# Designing an antibody against a DUF3168 protein

Our target is a DUF3168 domain-containing protein from Microbacteriaceae.

Target sequence: MAEVIIAPDAEGRAVAYLKARFTALGDSAKVGTKFPATGSSRFVRVVRAGGVSELAYDHPRLVFICSGSSSVTAERLCSLTRALVLAWARLSDDVTRVQDAGDMAYVPDPDSGQDRYQFAVQVDMKMSAI

Starting antibody Fv, with each chain numbered sequentially: VH: QVQLVQSGAEVKKPGSSVKVSCKASGYTFTDSFIHWVRQAPGQGLEWIGYINLIKGKIEYNQKFKDKATITADESTNTAYMELSSLRSEDTAVYYCARDDVFVFYWGQGTLVTVSS VL: DIQMTQSPSTLSASVGDRVTITCSASSSLYYLHWYQQKPGKAPKLLIYTTTYLKSGVPARFSGSGSGTEFTLTISSLQPDDFATYYCHQDKQLPETFGQGTKVEVK

Computed backbone of the complex, before any changes:
Amino acid sequence: MAEVIIAPDAEGRAVAYLKARFTALGDSAKVGTKFPATGSSRFVRVVRAGGVSELAYDHPRLVFICSGSSSVTAERLCSLTRALVLAWARLSDDVTRVQDAGDMAYVPDPDSGQDRYQFAVQVDMKMSAI
Amino acid sequence: QVQLVQSGAEVKKPGSSVKVSCKASGYTFTDSFIHWVRQAPGQGLEWIGYINLIKGKIEYNQKFKDKATITADESTNTAYMELSSLRSEDTAVYYCARDDVFVFYWGQGTLVTVSS
Amino acid sequence: DIQMTQSPSTLSASVGDRVTITCSASSSLYYLHWYQQKPGKAPKLLIYTTTYLKSGVPARFSGSGSGTEFTLTISSLQPDDFATYYCHQDKQLPETFGQGTKVEVK
Repeated sequence: MAEVIIAPDAEGRAVAYLKARFTALGDSAKVGTKFPATGSSRFVRVVRAGGVSELAYDHPRLVFICSGSSSVTAERLCSLTRALVLAWARLSDDVTRVQDAGDMAYVPDPDSGQDRYQFAVQVDMKMSAI
Repeated sequence: QVQLVQSGAEVKKPGSSVKVSCKASGYTFTDSFIHWVRQAPGQGLEWIGYINLIKGKIEYNQKFKDKATITADESTNTAYMELSSLRSEDTAVYYCARDDVFVFYWGQGTLVTVSS
Repeated sequence: DIQMTQSPSTLSASVGDRVTITCSASSSLYYLHWYQQKPGKAPKLLIYTTTYLKSGVPARFSGSGSGTEFTLTISSLQPDDFATYYCHQDKQLPETFGQGTKVEVK
């Protein structure tokens, strides 16, 4: 029987981690892989923007895009999200390293003009089936 | 509710050792860090080290590497810090603190006095 | 080691004053934390990640800054705010605190 070794769901793991951290902090921010169609709520979108998978480990580059009702709100959410993501390896057995991959950048939504900030990290994580 | 209860005050002679305990309750002991921080009389806060109970890793401030030994007993949910070769400058309040990434709970502190 | 330097070391103020405390880091930080400590008590977290108030902390407290320069502000000092304040970095081991700023009655 041929068995497919599946790379870890890097986006899903990051979403689950951030949801748990925001809940522990009592923070109302929402997290997902797609922005909701409506709303000015504080939201974090996680996107895999590349990276290399190996037999034992995955090395995703993850981008976190943070929105808010204003540029100030979006920037503050982005700063908090970045702090939590940089702490991820300390709190997870399956994430071995998180490395900062650039400064926060203002990236408003070109269609709606919604204020957004983003940052990127390089992550090392264990593969599921191993 | 999260609680960290430390052992009582100690008076020690120079050259002796002391072991301070920090009993944790109200959370899963192995899902966090326990830090040790000291404060000499009239002075600021000084980080000694931590035990990462999630990964089983201990880190020390190099200043304290030969002075302090951090351990934990998972069966009793208790962290310990032993100070060896005590000198008068080791007189301080010693705190333990639970770290769950920006969610911090501190013990009440343990005064260790080293005098002849 | 990242050295954290607070200014001023001591500050005399009256109830109602606006109080500003600064913290300089010897190298760039992503964020920092602020603690309050009263005599005989353990430190209490006020602000995490530069700007976020810990639950139960009054809105008169605020934090700001980036890089190597950070500020704690109390917009209108209350009697409960006379205490010593510490900044704290956890970016690099050993973790370090500022030397403290004592806010005392004028």

Every structure and binding change here is a computer prediction, not a laboratory measurement.

## Trial 1

We begin in CDR-H3 with heavy-chain F102Y, where the phenylalanine rests against target Ala83 and Leu84. The computed effect is neutral, so we keep the starting design. Tyrosine preserves those contacts and also reaches target Leu25 and Leu80, which suggests either ring suits this hydrophobic patch.

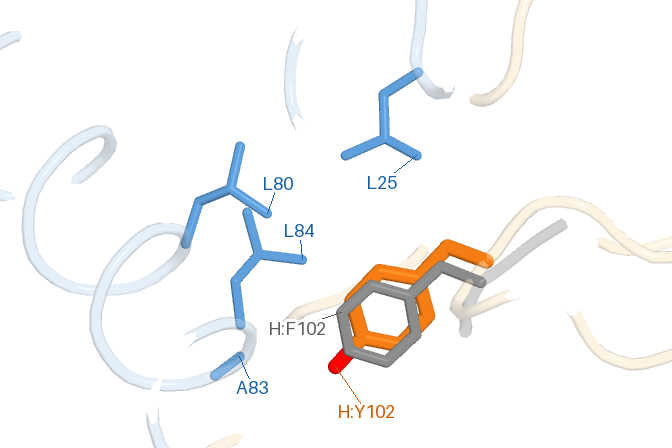
Heavy-chain F102Y beside target Leu25, Leu80, Ala83 and Leu84, with the old side chain gray, the new one orange and the target blue. Dashes in these pictures mark polar contacts in a single prediction; the discussion ignores those that don't recur across predictions.

## Trial 2

Next comes light-chain L32V/K91Y, in CDR-L1 and CDR-L3. Neither original residue touches the target consistently. The pair is computed to be favorable, and we carry it forward. Val32 stays clear of the target, while Tyr91 grazes target Leu86. Light-chain Asp90 also replaces heavy-chain Asp99 as the salt-bridge partner of target Arg90, so the benefit may be indirect.

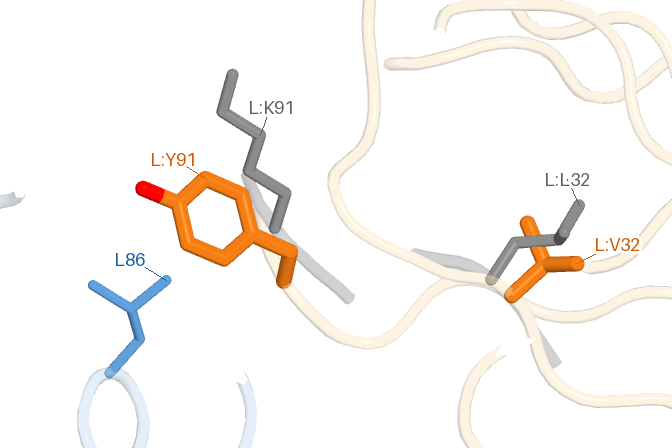
Light-chain L32V/K91Y with target Leu86.

## Trial 3

Now consider heavy-chain F102K/light-chain Y30I. Phe102 lies on target Ala83 and Leu84, while Tyr30, in CDR-L1, meets target Arg82 and Leu86 and hydrogen-bonds to target Asp100. The computed result is strongly unfavorable, with no reliable binding arrangement predicted. A charge on a hydrophobic patch could be responsible, as could losing the tyrosine's ring and hydroxyl.

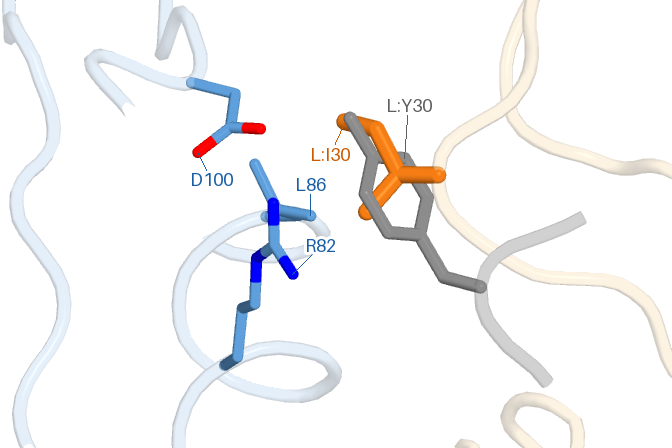
Light-chain Y30I with target Arg82, Leu86 and Asp100.

## Trial 4

Light-chain Y91A trims the tyrosine that grazes target Leu86. Against the best design so far, this is computed to be unfavorable. Alanine makes no lasting contact, light-chain Tyr30 stops packing against target Asp100, and light-chain Asp90 loses its salt bridge. Perhaps the ring at 91 holds its neighbors in place.

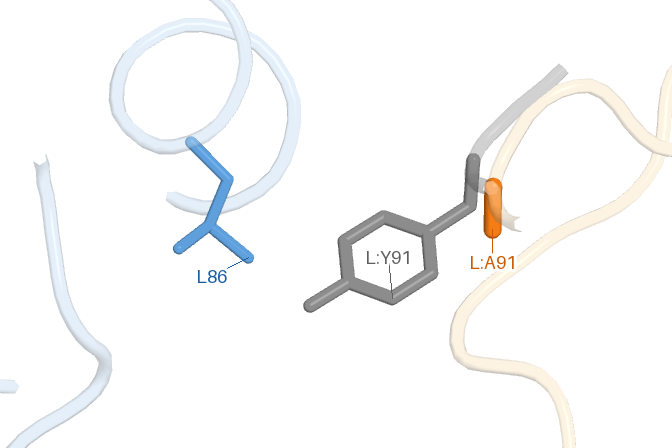
Light-chain Y91A with target Leu86.

## Trial 5

We return to CDR-H3 for heavy-chain V101W/F102L. The valine touches target Arg21 and Leu91, and the phenylalanine touches target Ala83 and Leu84. Together, the mutations are computed to be unfavorable. Tryptophan spreads from target Leu80 to Leu91, but leucine comes away from the surface, and the light-chain Asp90 salt bridge disappears. The larger ring may be crowding out its neighbor.

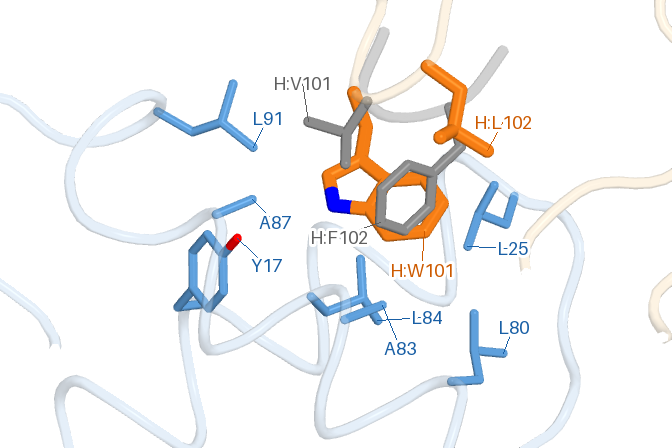
Heavy-chain V101W/F102L with target Leu80, Ala83, Leu84, Ala87 and Leu91.

## Trial 6

Light-chain Y52L/D90Y changes two polar contact points. Tyr52, in CDR-L2, packs against target Arg76 and Leu80 and hydrogen-bonds to target Arg42 and the backbone of Arg76 and Leu77. Asp90 pairs with target Arg90. This combination is computed to be strongly unfavorable, and the complex can no longer be modelled with confidence. Leucine cannot supply those hydrogen bonds, nor tyrosine that charge, so either loss could matter.

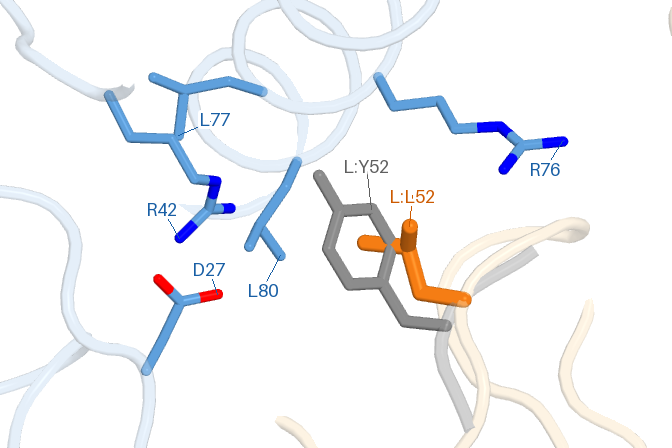
Light-chain Y52L with target Arg42, Arg76, Leu77 and Leu80.

## Trial 7

What about light-chain Y31S? This CDR-L1 tyrosine lies against target Ala83. The mutation is computed to be strongly unfavorable, all on its own. Serine keeps a hydroxyl but makes no lasting contact. Alanine leaves a helix surface open, and it probably takes a large side chain to cover it.

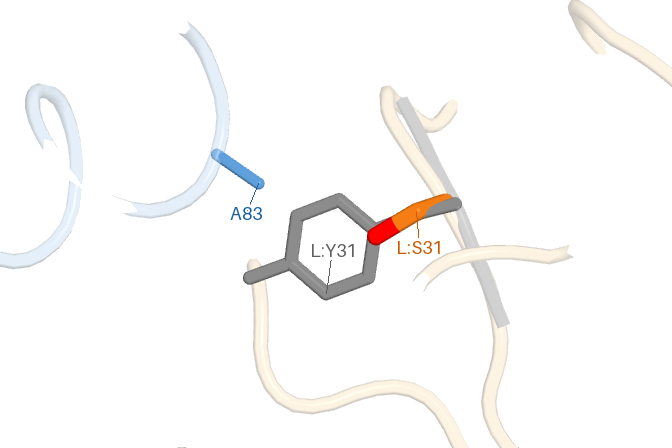
Light-chain Y31S with target Ala83.

## Trial 8

In CDR-L2 we try light-chain T51I/Y52V. Thr51 hydrogen-bonds to target Arg76, and Tyr52 combines hydrogen bonds with packing against target Arg76 and Leu80. Again the computed effect is strongly unfavorable. Isoleucine only leans on the arginine, and valine loses touch with the target. This site seems to need polar groups that neither replacement offers.

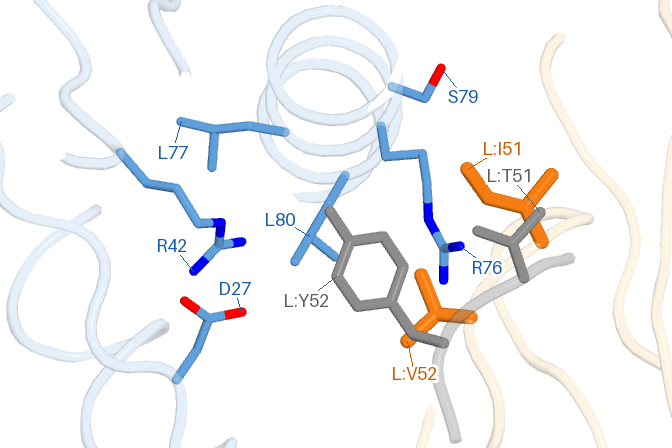
Light-chain T51I/Y52V with target Arg42, Arg76, Leu77 and Leu80.

## Trial 9

Light-chain Y48H/Y52S changes Tyr52 along with a framework tyrosine that covers target Leu25 and Leu80. The pair is computed to be strongly unfavorable. Histidine retains only target Leu25, serine just brushes target Leu80, and light-chain Thr51 loses its hydrogen bonds to target Arg76. A hydroxyl on such a short side chain probably cannot stand in for Tyr52, though histidine may share the blame.

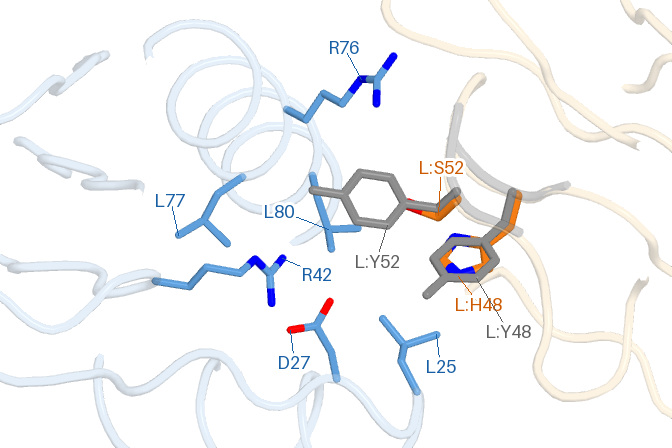
Light-chain Y48H/Y52S with target Leu25, Arg76, Leu77 and Leu80.

## Trial 10

Next is heavy-chain I54D/light-chain T51Y. Ile54, in CDR-H2, sits against target Leu91, and Thr51 hydrogen-bonds to target Arg76. We see another strongly unfavorable computed result. The aspartate lands near target Asp93, where like charges should repel. The tyrosine touches target Arg76 without hydrogen-bonding to it, giving us a second plausible cause.

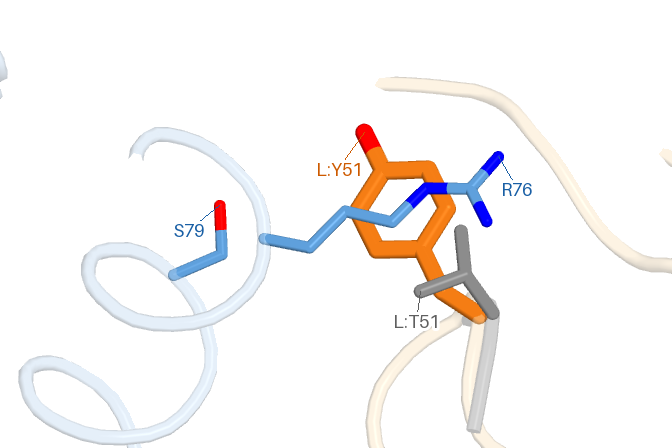
Light-chain T51Y with target Arg76 and Ser79.

## Trial 11

Heavy-chain D99Q removes a charge from CDR-H3, at a residue now only lightly touching target Arg90. It is computed to be favorable and joins the best design so far. Glutamine itself makes no consistent contact. On the heavy chain, Ile54 gains target Ser92, Lys55 bonds to the backbone of target Val95, and Val101 trades target Leu91 for Leu25. Yet heavy-chain Asp100 loses its bonds to target Arg21, so the contacts offer no clear explanation.

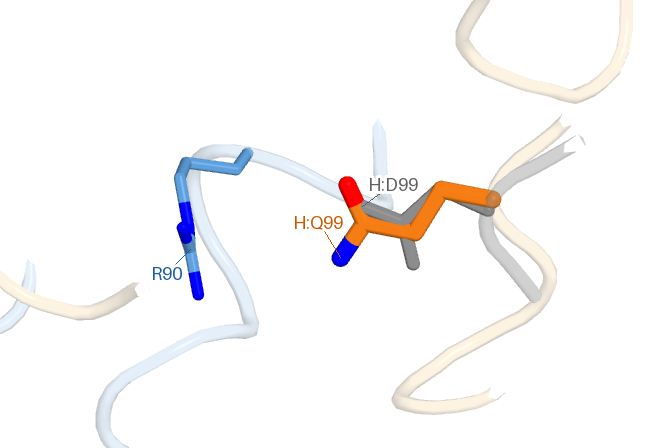
Heavy-chain D99Q with target Arg90.

## Trial 12

Now take heavy-chain F33I/light-chain Q92Y. Phe33, in CDR-H1, touches target Arg90 and Leu91, while Gln92, in CDR-L3, has no regular partner. The pair is computed to be favorable, and we keep both. Ile33 retains target Arg90, and Tyr92 stays off the target. The arginine gains packing from heavy-chain Tyr50, a hydrogen bond from heavy-chain Gln99 and a salt bridge from light-chain Glu95. The smaller residue at 33 may make room for this, but we cannot separate the mutations.

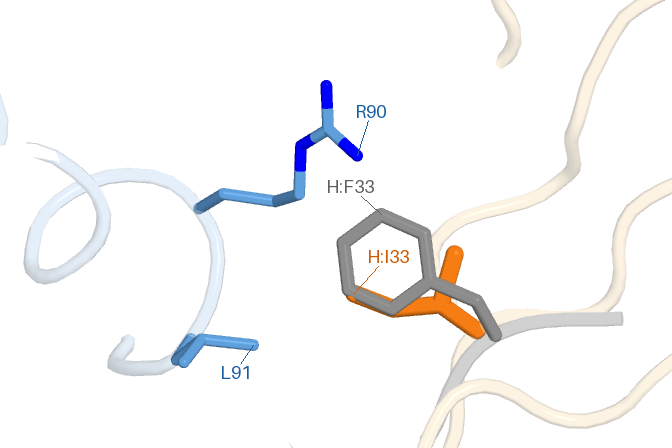
Heavy-chain F33I with target Arg90 and Leu91.

## Trial 13

We turn to heavy-chain N52W/light-chain Y31F. Asn52, in CDR-H2, hydrogen-bonds to the backbone of target Arg90, and Tyr31 covers target Ala83. Here the computed change is unfavorable. Phenylalanine still covers the alanine. Tryptophan lies along target Arg90, Leu91 and Ser92, but the hydrogen bond goes, and heavy-chain Ile33, Tyr50 and Ile54 all lose packing. That makes tryptophan's bulk the likelier cause.

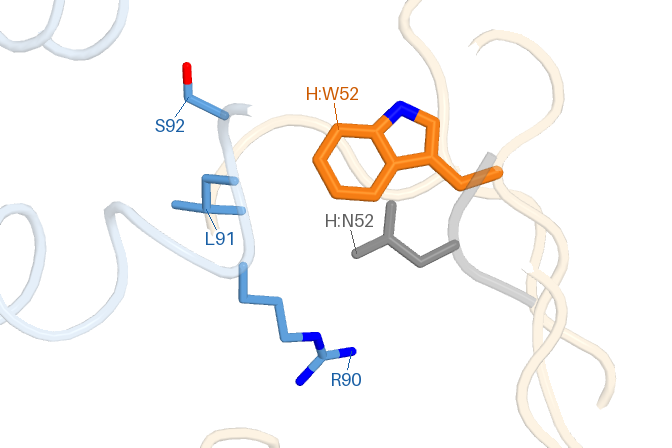
Heavy-chain N52W with target Arg90, Leu91 and Ser92.

## Trial 14

Light-chain Y48F removes the hydroxyl from the framework ring over target Leu25 and Leu80. It is computed to make little difference, and we leave the tyrosine in place. Phenylalanine keeps only target Leu25, so the hydroxyl and the contact with target Leu80 both appear dispensable.

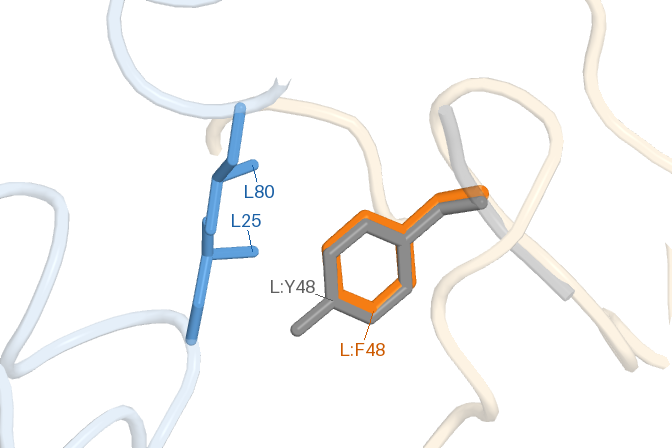
Light-chain Y48F with target Leu25 and Leu80.

## Trial 15

Consider heavy-chain V101L/light-chain Y52F. Val101 rests against target Arg21 and Leu25, while Tyr52 packs on the target helix and hydrogen-bonds to its backbone at Arg76 and Leu77. The mutations are computed to be unfavorable. Leucine keeps its contacts and adds target Leu84, while phenylalanine keeps the packing but loses the hydrogen bonds. The missing hydroxyl is our natural suspect, although leucine could also fit poorly.

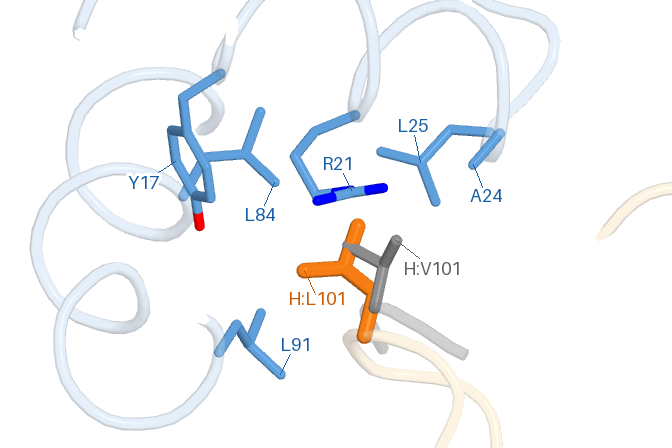
Heavy-chain V101L with target Arg21, Leu25 and Leu84.

## What this target wants

The best design overall comes from trial 12 and carries heavy-chain F33I/D99Q and light-chain L32V/K91Y/Q92Y. Its predicted binding is far more favorable than the starting design's, and its interface is modelled with confidence.

Final sequence: VH: QVQLVQSGAEVKKPGSSVKVSCKASGYTFTDSIIHWVRQAPGQGLEWIGYINLIKGKIEYNQKFKDKATITADESTNTAYMELSSLRSEDTAVYYCARQDVFVFYWGQGTLVTVSS VL: DIQMTQSPSTLSASVGDRVTITCSASSSLYYVHWYQQKPGKAPKLLIYTTTYLKSGVPARFSGSGSGTEFTLTISSLQPDDFATYYCHQDYYLPETFGQGTKVEVK

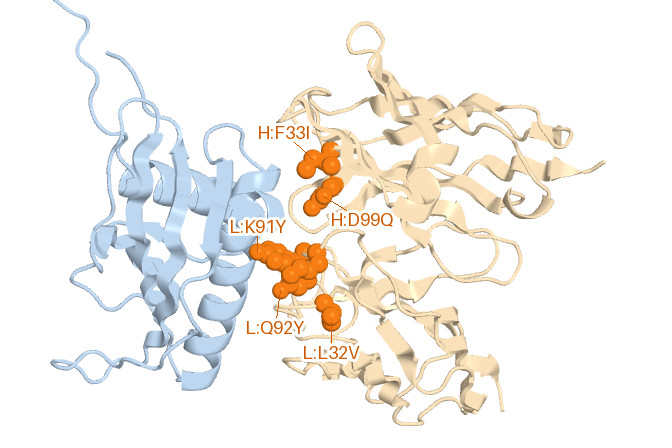
The final complex, with the target pale blue, the binder pale orange and the changed side chains as orange spheres.

So what do the predictions favor? First, aromatic rings over the target's hydrophobic surface: light-chain Tyr31 on Ala83, phenylalanine or tyrosine at heavy-chain 102 on Ala83 and Leu84, and either ring at light-chain 48 on Leu25. Light-chain Tyr30 and Tyr91 cover target Leu86.

Second, they favor hydrogen bonds around target Arg76, from light-chain Thr51 and Tyr52. Every replacement there fared worse, though always alongside another mutation.

Third, they favor surrounding target Arg90, with packing from heavy-chain Ile33 and Tyr50, hydrogen bonds from heavy-chain Asn52 and Gln99, and a negative charge from light-chain Glu95.

The predictions argue against small side chains at light-chain 31 and 91. More tentatively, they discourage extra bulk at heavy-chain 52 and 101, a charge at heavy-chain 102, and an acidic residue facing target Asp93.